# Substitutions in an antibody Fv designed against an Ohr family peroxiredoxin

The target was an Ohr family peroxiredoxin from *Enterococcus faecium*, or one domain of it. The site was a largely helical surface rich in charged residues, bordered by a loop and a strand.

Target: IDRPGIHSEGTNPEQLFAAGYASCFNGAVQHMLEENNIESDSEVKARVSLFQLEDGGYRIGVVLEVSLPGLEKDQAEKIAEEAHAFCPYSKATRGNIDVEVTIVE

Starting Fv: VH: EVQLVESGGGLVQPGKSLKLSCEASGFDFSDDSMHWVRQAPGRGLESVAYISKDGSTIKYADAVKGRFTVSRDNAKNLLFLQMNILKSEDTAMYYCARQKQSKMYWGQGTMVTVSS VL: DIQMTQSPSSLPASLGDRVTINCQASQDIKLLLNWYQQKPGKAPKLLIYYADSLADGVPSRFSGSGSGRDSSFTISSLESEDIGSYYCQQLYDTPTTFGPGTKLEIK

A model of the two together, with the target as the first chain:
Amino acid sequence: IDRPGIHSEGTNPEQLFAAGYASCFNGAVQHMLEENNIESDSEVKARVSLFQLEDGGYRIGVVLEVSLPGLEKDQAEKIAEEAHAFCPYSKATRGNIDVEVTIVE
Amino acid sequence: EVQLVESGGGLVQPGKSLKLSCEASGFDFSDDSMHWVRQAPGRGLESVAYISKDGSTIKYADAVKGRFTVSRDNAKNLLFLQMNILKSEDTAMYYCARQKQSKMYWGQGTMVTVSS
Amino acid sequence: DIQMTQSPSSLPASLGDRVTINCQASQDIKLLLNWYQQKPGKAPKLLIYYADSLADGVPSRFSGSGSGRDSSFTISSLESEDIGSYYCQQLYDTPTTFGPGTKLEIK
Repeated sequence: IDRPGIHSEGTNPEQLFAAGYASCFNGAVQHMLEENNIESDSEVKARVSLFQLEDGGYRIGVVLEVSLPGLEKDQAEKIAEEAHAFCPYSKATRGNIDVEVTIVE
Repeated sequence: EVQLVESGGGLVQPGKSLKLSCEASGFDFSDDSMHWVRQAPGRGLESVAYISKDGSTIKYADAVKGRFTVSRDNAKNLLFLQMNILKSEDTAMYYCARQKQSKMYWGQGTMVTVSS
Repeated sequence: DIQMTQSPSSLPASLGDRVTINCQASQDIKLLLNWYQQKPGKAPKLLIYYADSLADGVPSRFSGSGSGRDSSFTISSLESEDIGSYYCQQLYDTPTTFGPGTKLEIK
């Protein structure tokens, strides 16, 4: 696993976190679809950014890109919101790092 | 810094009209839905109006339907509440509130008093 | 519209007490529930969102729990600055609606 700031073609810690979060969040999305009696495919991609702070430390930010092709955008946003409330990774990061949830087509 | 500044409140006689404004800054106003919430003196919080980020969805409390109109001007970062046919029971502090997902951000409110 | 209720309506308590306020919704609102503290003459202050998540700068003595139709809010050890009114709010459907409030008073 590669460290931040090192050029590499291999997997780095941010990519491992992104894969885990995306997988967990997709499960949460499917759970919320079931809770609302809605059928749709779903796909979640996570983009993790590494930021250097003014004091020299580092923090991450996350963007979750959610695809729900069977739903209109407003409905998809509601499902994603419910999933964000439910998802264990979202609960673990809430209040500590910035996590943005967005619907993609 | 997120700021919401309400204005336009005041003393008005029953049957008259008043227009409230809310100026938003510190965020992309066009990305968020907005609310008007009121609180009569000594009473709880009551939702008055909702408007979606693009203005396509609008909802009102039953007590104000047909009398109040919410609107927004995303180019100027302004939210409005046109209040017509005011009644004494409309006396309240009126708050402008921004909704970003589940988080709500509140202005300081503007007082509307409807009295003879 | 989704109706929200709260209990108790008034809650006298002593410093250091553990206090709990309950909130019920007329239908399943999942986890989309907020808790607010309001001081006289001030706008409501968000304490809890998504039923159990602390808002920025809110002390850890505040907590929330619950889902569906039943939620609760707890102060683990009451401090004098906690005097005020507390409201739950559902953000599951529009229009958003609030509980009637709980007035917390220090004996």

All structures and binding outcomes were computed rather than measured. Numbering is sequential along each chain. Binder residues are marked VH or VL, and unmarked residues belong to the target.

## VH glutamine 101 to asparagine, VL tyrosine 50 to glutamine, VL aspartate 93 to glutamine

VH Gln101 grazed Glu81, His84 and Val101. VL Tyr50 hydrogen-bonded to Glu81 and lay against it, His84, Ala85 and Arg94, while VL Asp93 formed a salt bridge with Lys78. In predicted binding, these substitutions made the Fv far inferior to the starting design. The mutant could not be placed reliably on the target, and no single substitution could be blamed.

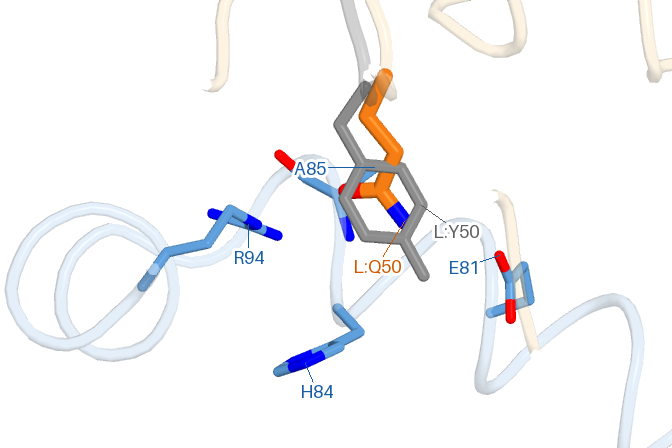
VL tyrosine 50 (gray) to glutamine (orange), overlaid on the earlier pose, with target Glu81, His84, Ala85 and Arg94 (blue). Dashes in these pictures mark polar contacts in a single prediction; the text counts only contacts that most of the models share.

## VL tyrosine 50 to arginine

The same CDR-L2 tyrosine was replaced alone. Severe impairment was predicted to follow, and the binding orientation became uncertain. Although arginine could pair with Glu81, it probably lost the ring's fit and brought positive charge near Arg94.

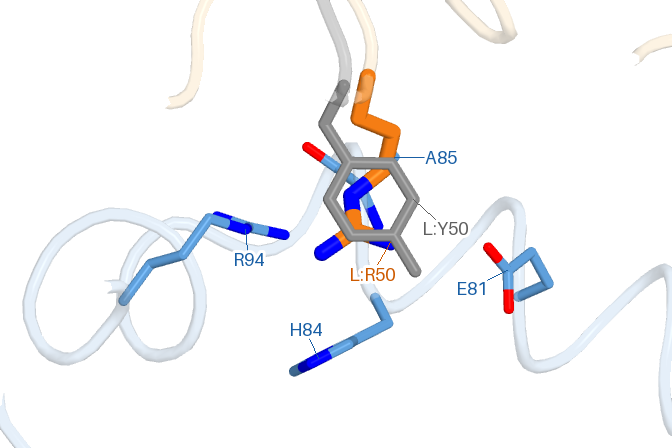
VL tyrosine 50 to arginine, overlaid on the earlier pose, with Glu81, His84, Ala85 and Arg94.

## VL leucine 32 to valine

VL Leu32, in CDR-L1, rested against Glu81. Valine sharply reduced predicted binding. No reliable complex emerged, perhaps because the shorter, β-branched side chain could not reach the helix.

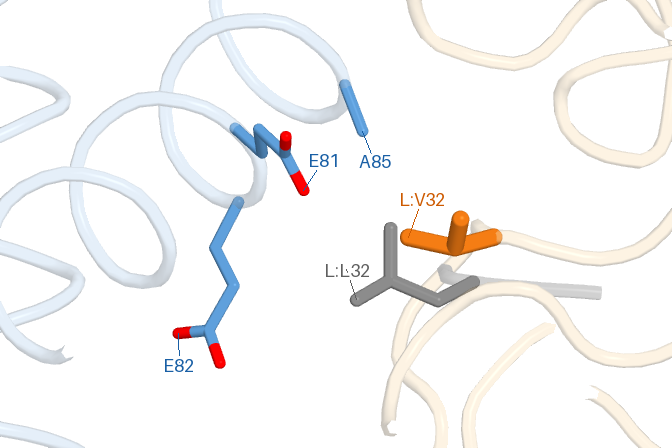
VL leucine 32 to valine, with Glu81, Glu82 and Ala85.

## VL aspartate 56 to tyrosine

VL Asp56, in CDR-L2, only brushed Gly95. The tyrosine mutant was predicted to perform on par with the starting design, which was retained. The ring found no lasting contact, suggesting a peripheral position.

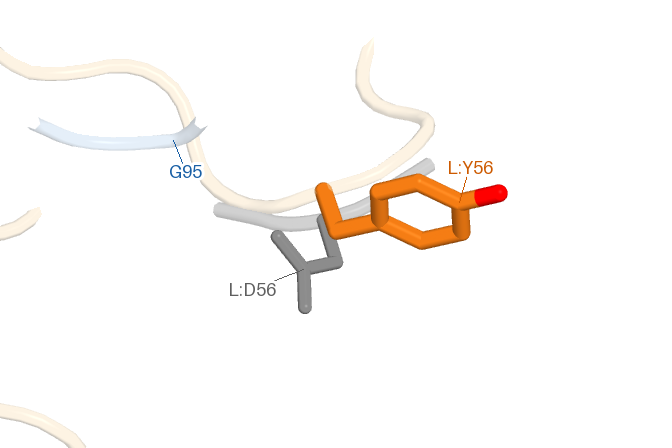
VL aspartate 56 to tyrosine, with Gly95.

## VH serine 52 to tyrosine, VL serine 53 to alanine, VL tyrosine 92 to arginine

VH Ser52, in CDR-H2, had no stable contact, and VL Ser53 hydrogen-bonded to Arg94. VL Tyr92, in CDR-L3, bonded to Asn36 and made a backbone hydrogen bond with Lys78. In predicted binding, the substitutions made this mutant superior, and it became the best design so far.

VH Tyr52 lay across Lys73, Asp74 and Glu77, hydrogen-bonding to the last. VL Ala53 still touched Arg94, without the bond. VL Arg92 kept Asn36 and exchanged Lys78 for a salt bridge with Glu82. Elsewhere, VH Lys100 paired with Glu100 and VH Gln101 bonded to His84, while VL Asp52 lost its bridge to Lys91. Added aromatic surface and charge pairing may both have contributed.

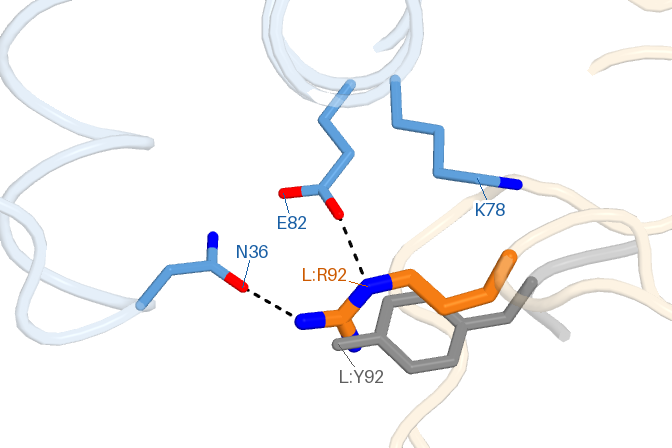
VL tyrosine 92 to arginine, with Asn36, Lys78 and Glu82.

## VL tyrosine 49 to arginine

The framework residue VL Tyr49 leaned on Arg94. No net effect on binding was predicted to follow from arginine, and it was not kept. Contact with Arg94 dwindled and VH Gln101 lost its bond to His84, suggesting that neither was essential.

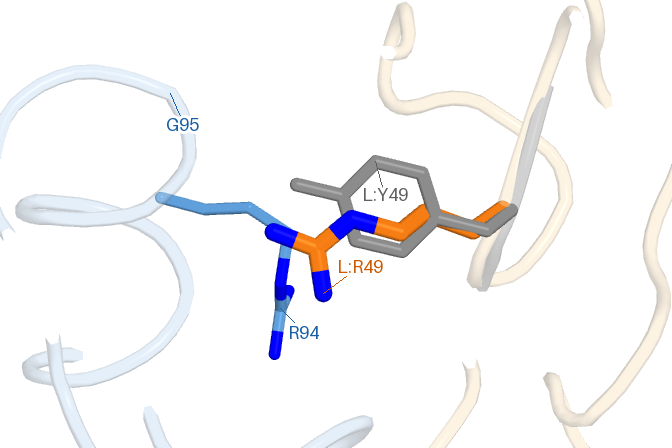
VL tyrosine 49 to arginine, with Arg94 and Gly95.

## VH threonine 57 to serine, VH serine 102 to proline, VL tyrosine 49 to asparagine

VH Thr57 hydrogen-bonded to Asp74, VH Ser102 bonded to Glu81, and VL Tyr49 touched Arg94. Together, the substitutions reduced predicted binding. VH Ser57 preserved its contacts, but the other two new residues hardly reached their partners, and CDR-H3 lost its links to Glu100 and His84. Proline, which cannot donate a hydrogen bond, may have distorted that loop.

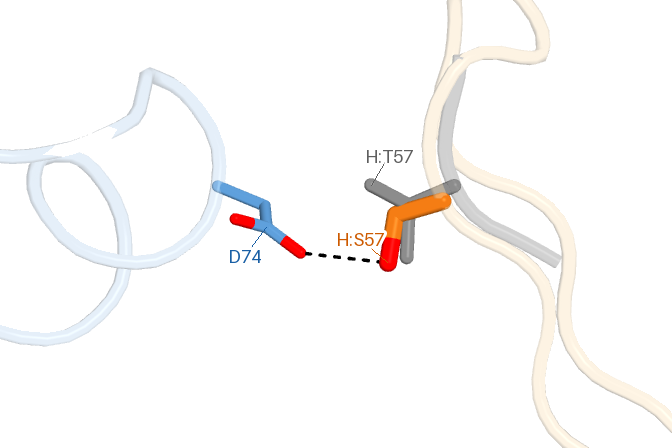
VH threonine 57 to serine, with Asp74.

## VH tyrosine 50 to arginine, VH threonine 57 to methionine, VL tyrosine 50 to leucine

VH Tyr50 grazed Asp74, VH Thr57 bonded to it, and VL Tyr50 bonded to Glu81 while covering His84, Ala85 and Arg94. The mutant was predicted to perform far worse than the best design so far. It had no dependable binding geometry. Loss of VL Tyr50 was a plausible cause, given its earlier replacements, but was not isolated here.

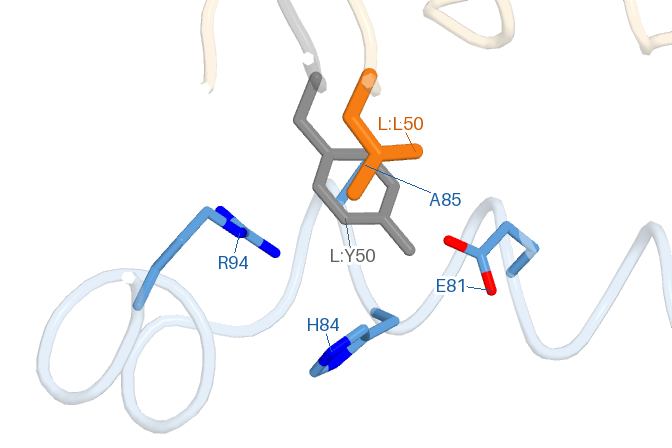
VL tyrosine 50 to leucine, with Glu81, His84, Ala85 and Arg94.

## VH tyrosine 52 to serine, VH glutamine 101 to tyrosine, VL leucine 31 to methionine

VH Tyr52 covered Lys73, Asp74 and Glu77, VH Gln101 engaged Glu81 and His84, and VL Leu31 touched Ala85. In modelled binding, the substitutions left the Fv far inferior to the best design so far. Without a reliable complex, the contacts could not explain why, although removing VH Tyr52 presumably cost packing surface.

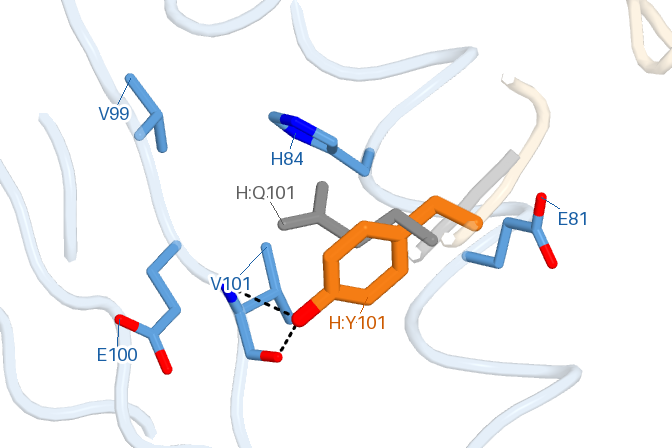
VH glutamine 101 to tyrosine, with Glu81, His84 and Val101.

## VL lysine 30 to arginine

VL Lys30, in CDR-L1, formed a salt bridge with Glu35 and touched Glu82. Enhanced binding was predicted to follow from arginine, which was carried forward. VL Arg30 hydrogen-bonded to the Glu35 backbone and joined VL Arg92 in pairing with Glu82. Its broad guanidinium group probably spanned these partners better than lysine's amine.

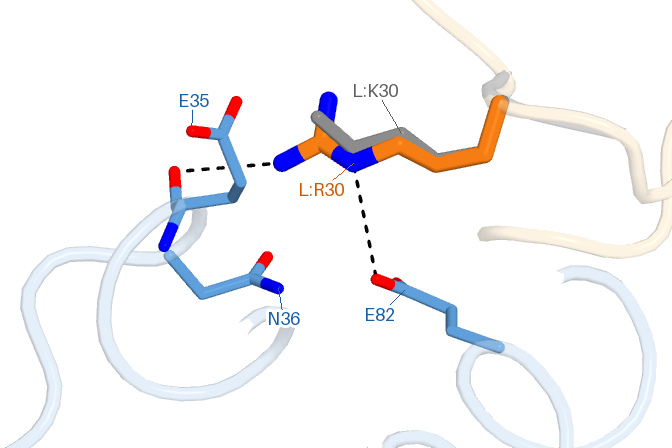
VL lysine 30 to arginine, with Glu35, Asn36 and Glu82.

## VH threonine 57 to serine

VH Thr57, in CDR-H2, now simply rested on Asp74. Serine left predicted binding essentially as it was and was not adopted. It kept the contact and added a hydrogen bond, so threonine's methyl group appeared dispensable.

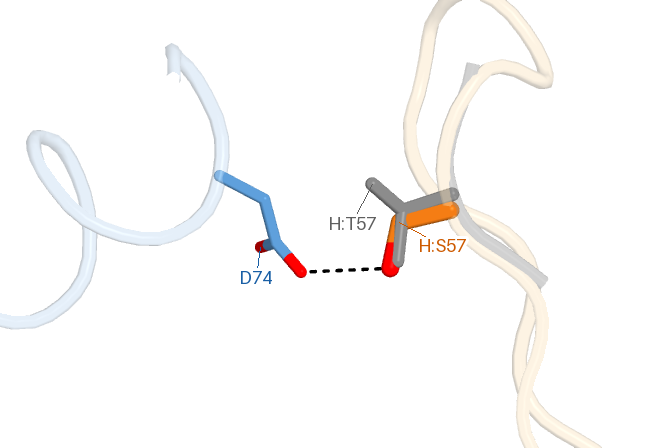
VH threonine 57 to serine, with Asp74.

## VH glutamine 101 to tyrosine, VL arginine 92 to tyrosine, VL threonine 94 to asparagine

VH Gln101 bonded to His84 and the Val101 backbone, VL Arg92 engaged Asn36 and Glu82, and VL Thr94 touched Lys78. The mutant was predicted to perform worse than the best design so far. VH Tyr101 kept the backbone bond but lost His84, VL Tyr92 traded Glu82 for Lys78, and VL Asn94 made no lasting contact. CDR-H2 also lost hold of Lys73, and VL Asp28 approached the like-charged Glu35. Poorer charge pairing may have been responsible.

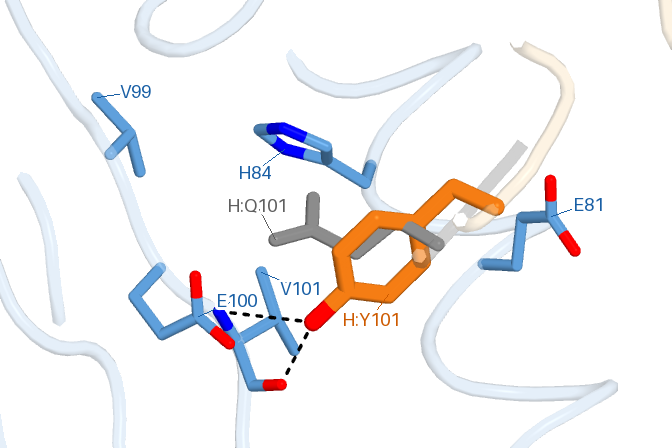
VH glutamine 101 to tyrosine, with Glu81, His84 and Val101.

## VL isoleucine 29 to valine

VL Ile29, in CDR-L1, had no persistent target contact. In predicted binding, valine put the mutant on par with the best design so far, and it was not kept. It likewise made no stable contact, and the loop apparently tolerated the smaller residue.

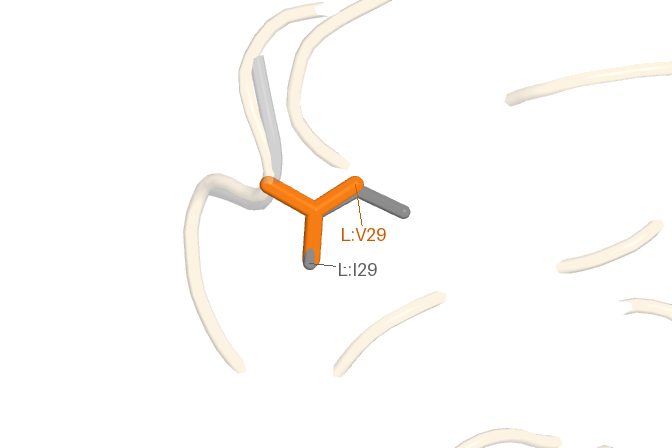
VL isoleucine 29 to valine, with no target residue close enough to draw.

## VL leucine 31 to glycine

VL Leu31, in CDR-L1, lay against Ala85. The predicted consequence of glycine was enhanced binding, and this mutant became the best design so far. VL Gly31 had no stable contact, and backbone hydrogen bonds between VH Ser102 and Glu81 and between VL Arg30 and Glu35 disappeared. The contacts did not explain the gain; glycine may have relieved crowding or loop strain.

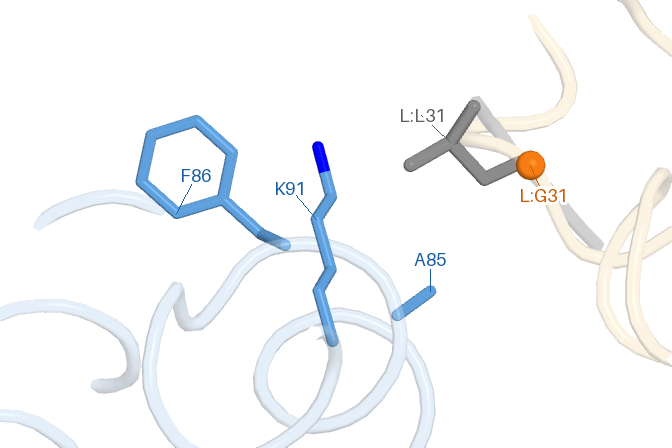
VL leucine 31 to glycine, with Ala85, Phe86 and Lys91.

## VH tyrosine 52 to serine

VH Tyr52 still covered Lys73, Asp74 and Glu77 and bonded to Glu77. Reverting it alone greatly reduced predicted binding. Serine only skimmed Asp74, while VH Tyr50 lost the contacts it had developed with Asp74 and VH Asp54 lost its bridge to Lys73. The ring thus seemed to support neighboring CDR-H2 contacts as well as making its own.

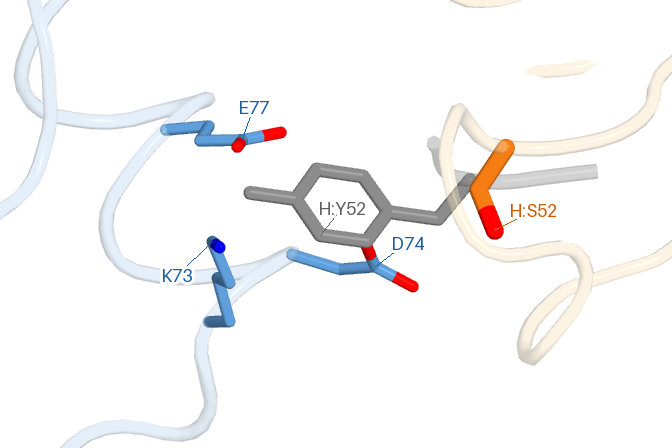
VH tyrosine 52 to serine, with Lys73, Asp74 and Glu77.

## VH tyrosine 52 to serine, VL arginine 30 to lysine, VL alanine 53 to serine

VH Tyr52 held the same patch, VL Arg30 paired with Glu82, and VL Ala53 touched Arg94. The triple reversion was predicted to perform far worse than the best design so far. VL Lys30 and VL Ser53 regained their bonds to Glu35 and Arg94, respectively, but VH Ser52 had no stable contact. Losing the tyrosine was probably enough to explain the decline.

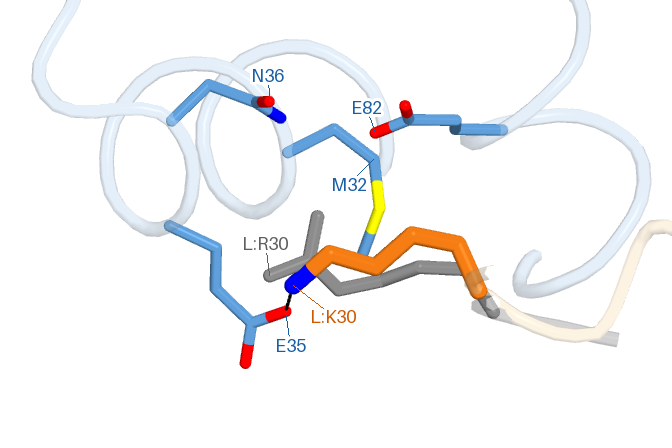
VL arginine 30 to lysine, with Met32, Glu35, Asn36 and Glu82.

## VL threonine 94 to tryptophan

VL Thr94, in CDR-L3, sat against Lys78. In predicted binding, tryptophan made the Fv inferior to the best design so far. The indole found no lasting contact, and hydrogen bonds from VL Arg92 to Asn36 and VH Gln101 to Val101 were lost. VH Lys59 gained a bridge to Asp74, but VH Asp31 approached the like-charged Glu100. The added bulk may have shifted the whole interface.

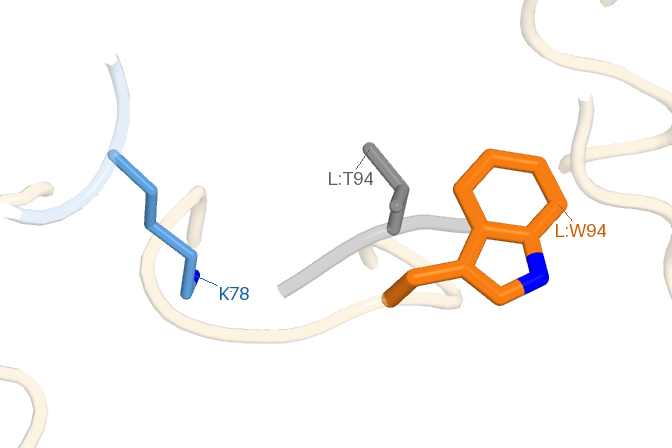
VL threonine 94 to tryptophan, with Lys78.

## The final design and the target's preferences

The best design overall arose from the VL leucine 31 to glycine substitution and also carried VH Tyr52, VL Arg30, VL Ala53 and VL Arg92. Its interface was modelled with confidence, and its predicted binding was far better than at the start.

Final Fv: VH: EVQLVESGGGLVQPGKSLKLSCEASGFDFSDDSMHWVRQAPGRGLESVAYIYKDGSTIKYADAVKGRFTVSRDNAKNLLFLQMNILKSEDTAMYYCARQKQSKMYWGQGTMVTVSS VL: DIQMTQSPSSLPASLGDRVTINCQASQDIRGLLNWYQQKPGKAPKLLIYYADALADGVPSRFSGSGSGRDSSFTISSLESEDIGSYYCQQLRDTPTTFGPGTKLEIK

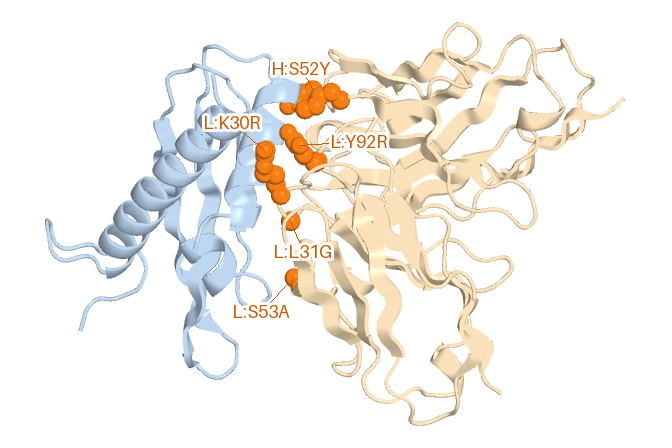
The final complex, with the target pale blue, the binder pale orange and side chains that differ from the start as orange spheres.

The predictions favored two tyrosines that each combined packing with a hydrogen bond to glutamate: VH Tyr52 at Glu77 and VL Tyr50 at Glu81. They also favored leucine's reach at VL 32, arginine at VL 30 facing Glu82, glycine at VL 31 and a compact residue at VL 94. VL Arg92 and the polar VH Gln101 and VH Ser102 appeared well suited but were never varied alone. VH Lys53 and VH Asp54, never varied, supplied salt bridges to Glu77 and Lys73.

The single substitutions at VH 57 and VL 29, 49 and 56 made little predicted difference. The changes to avoid, according to the predictions, were replacing either key tyrosine, shortening VL Leu32 and placing a bulky ring at VL 94.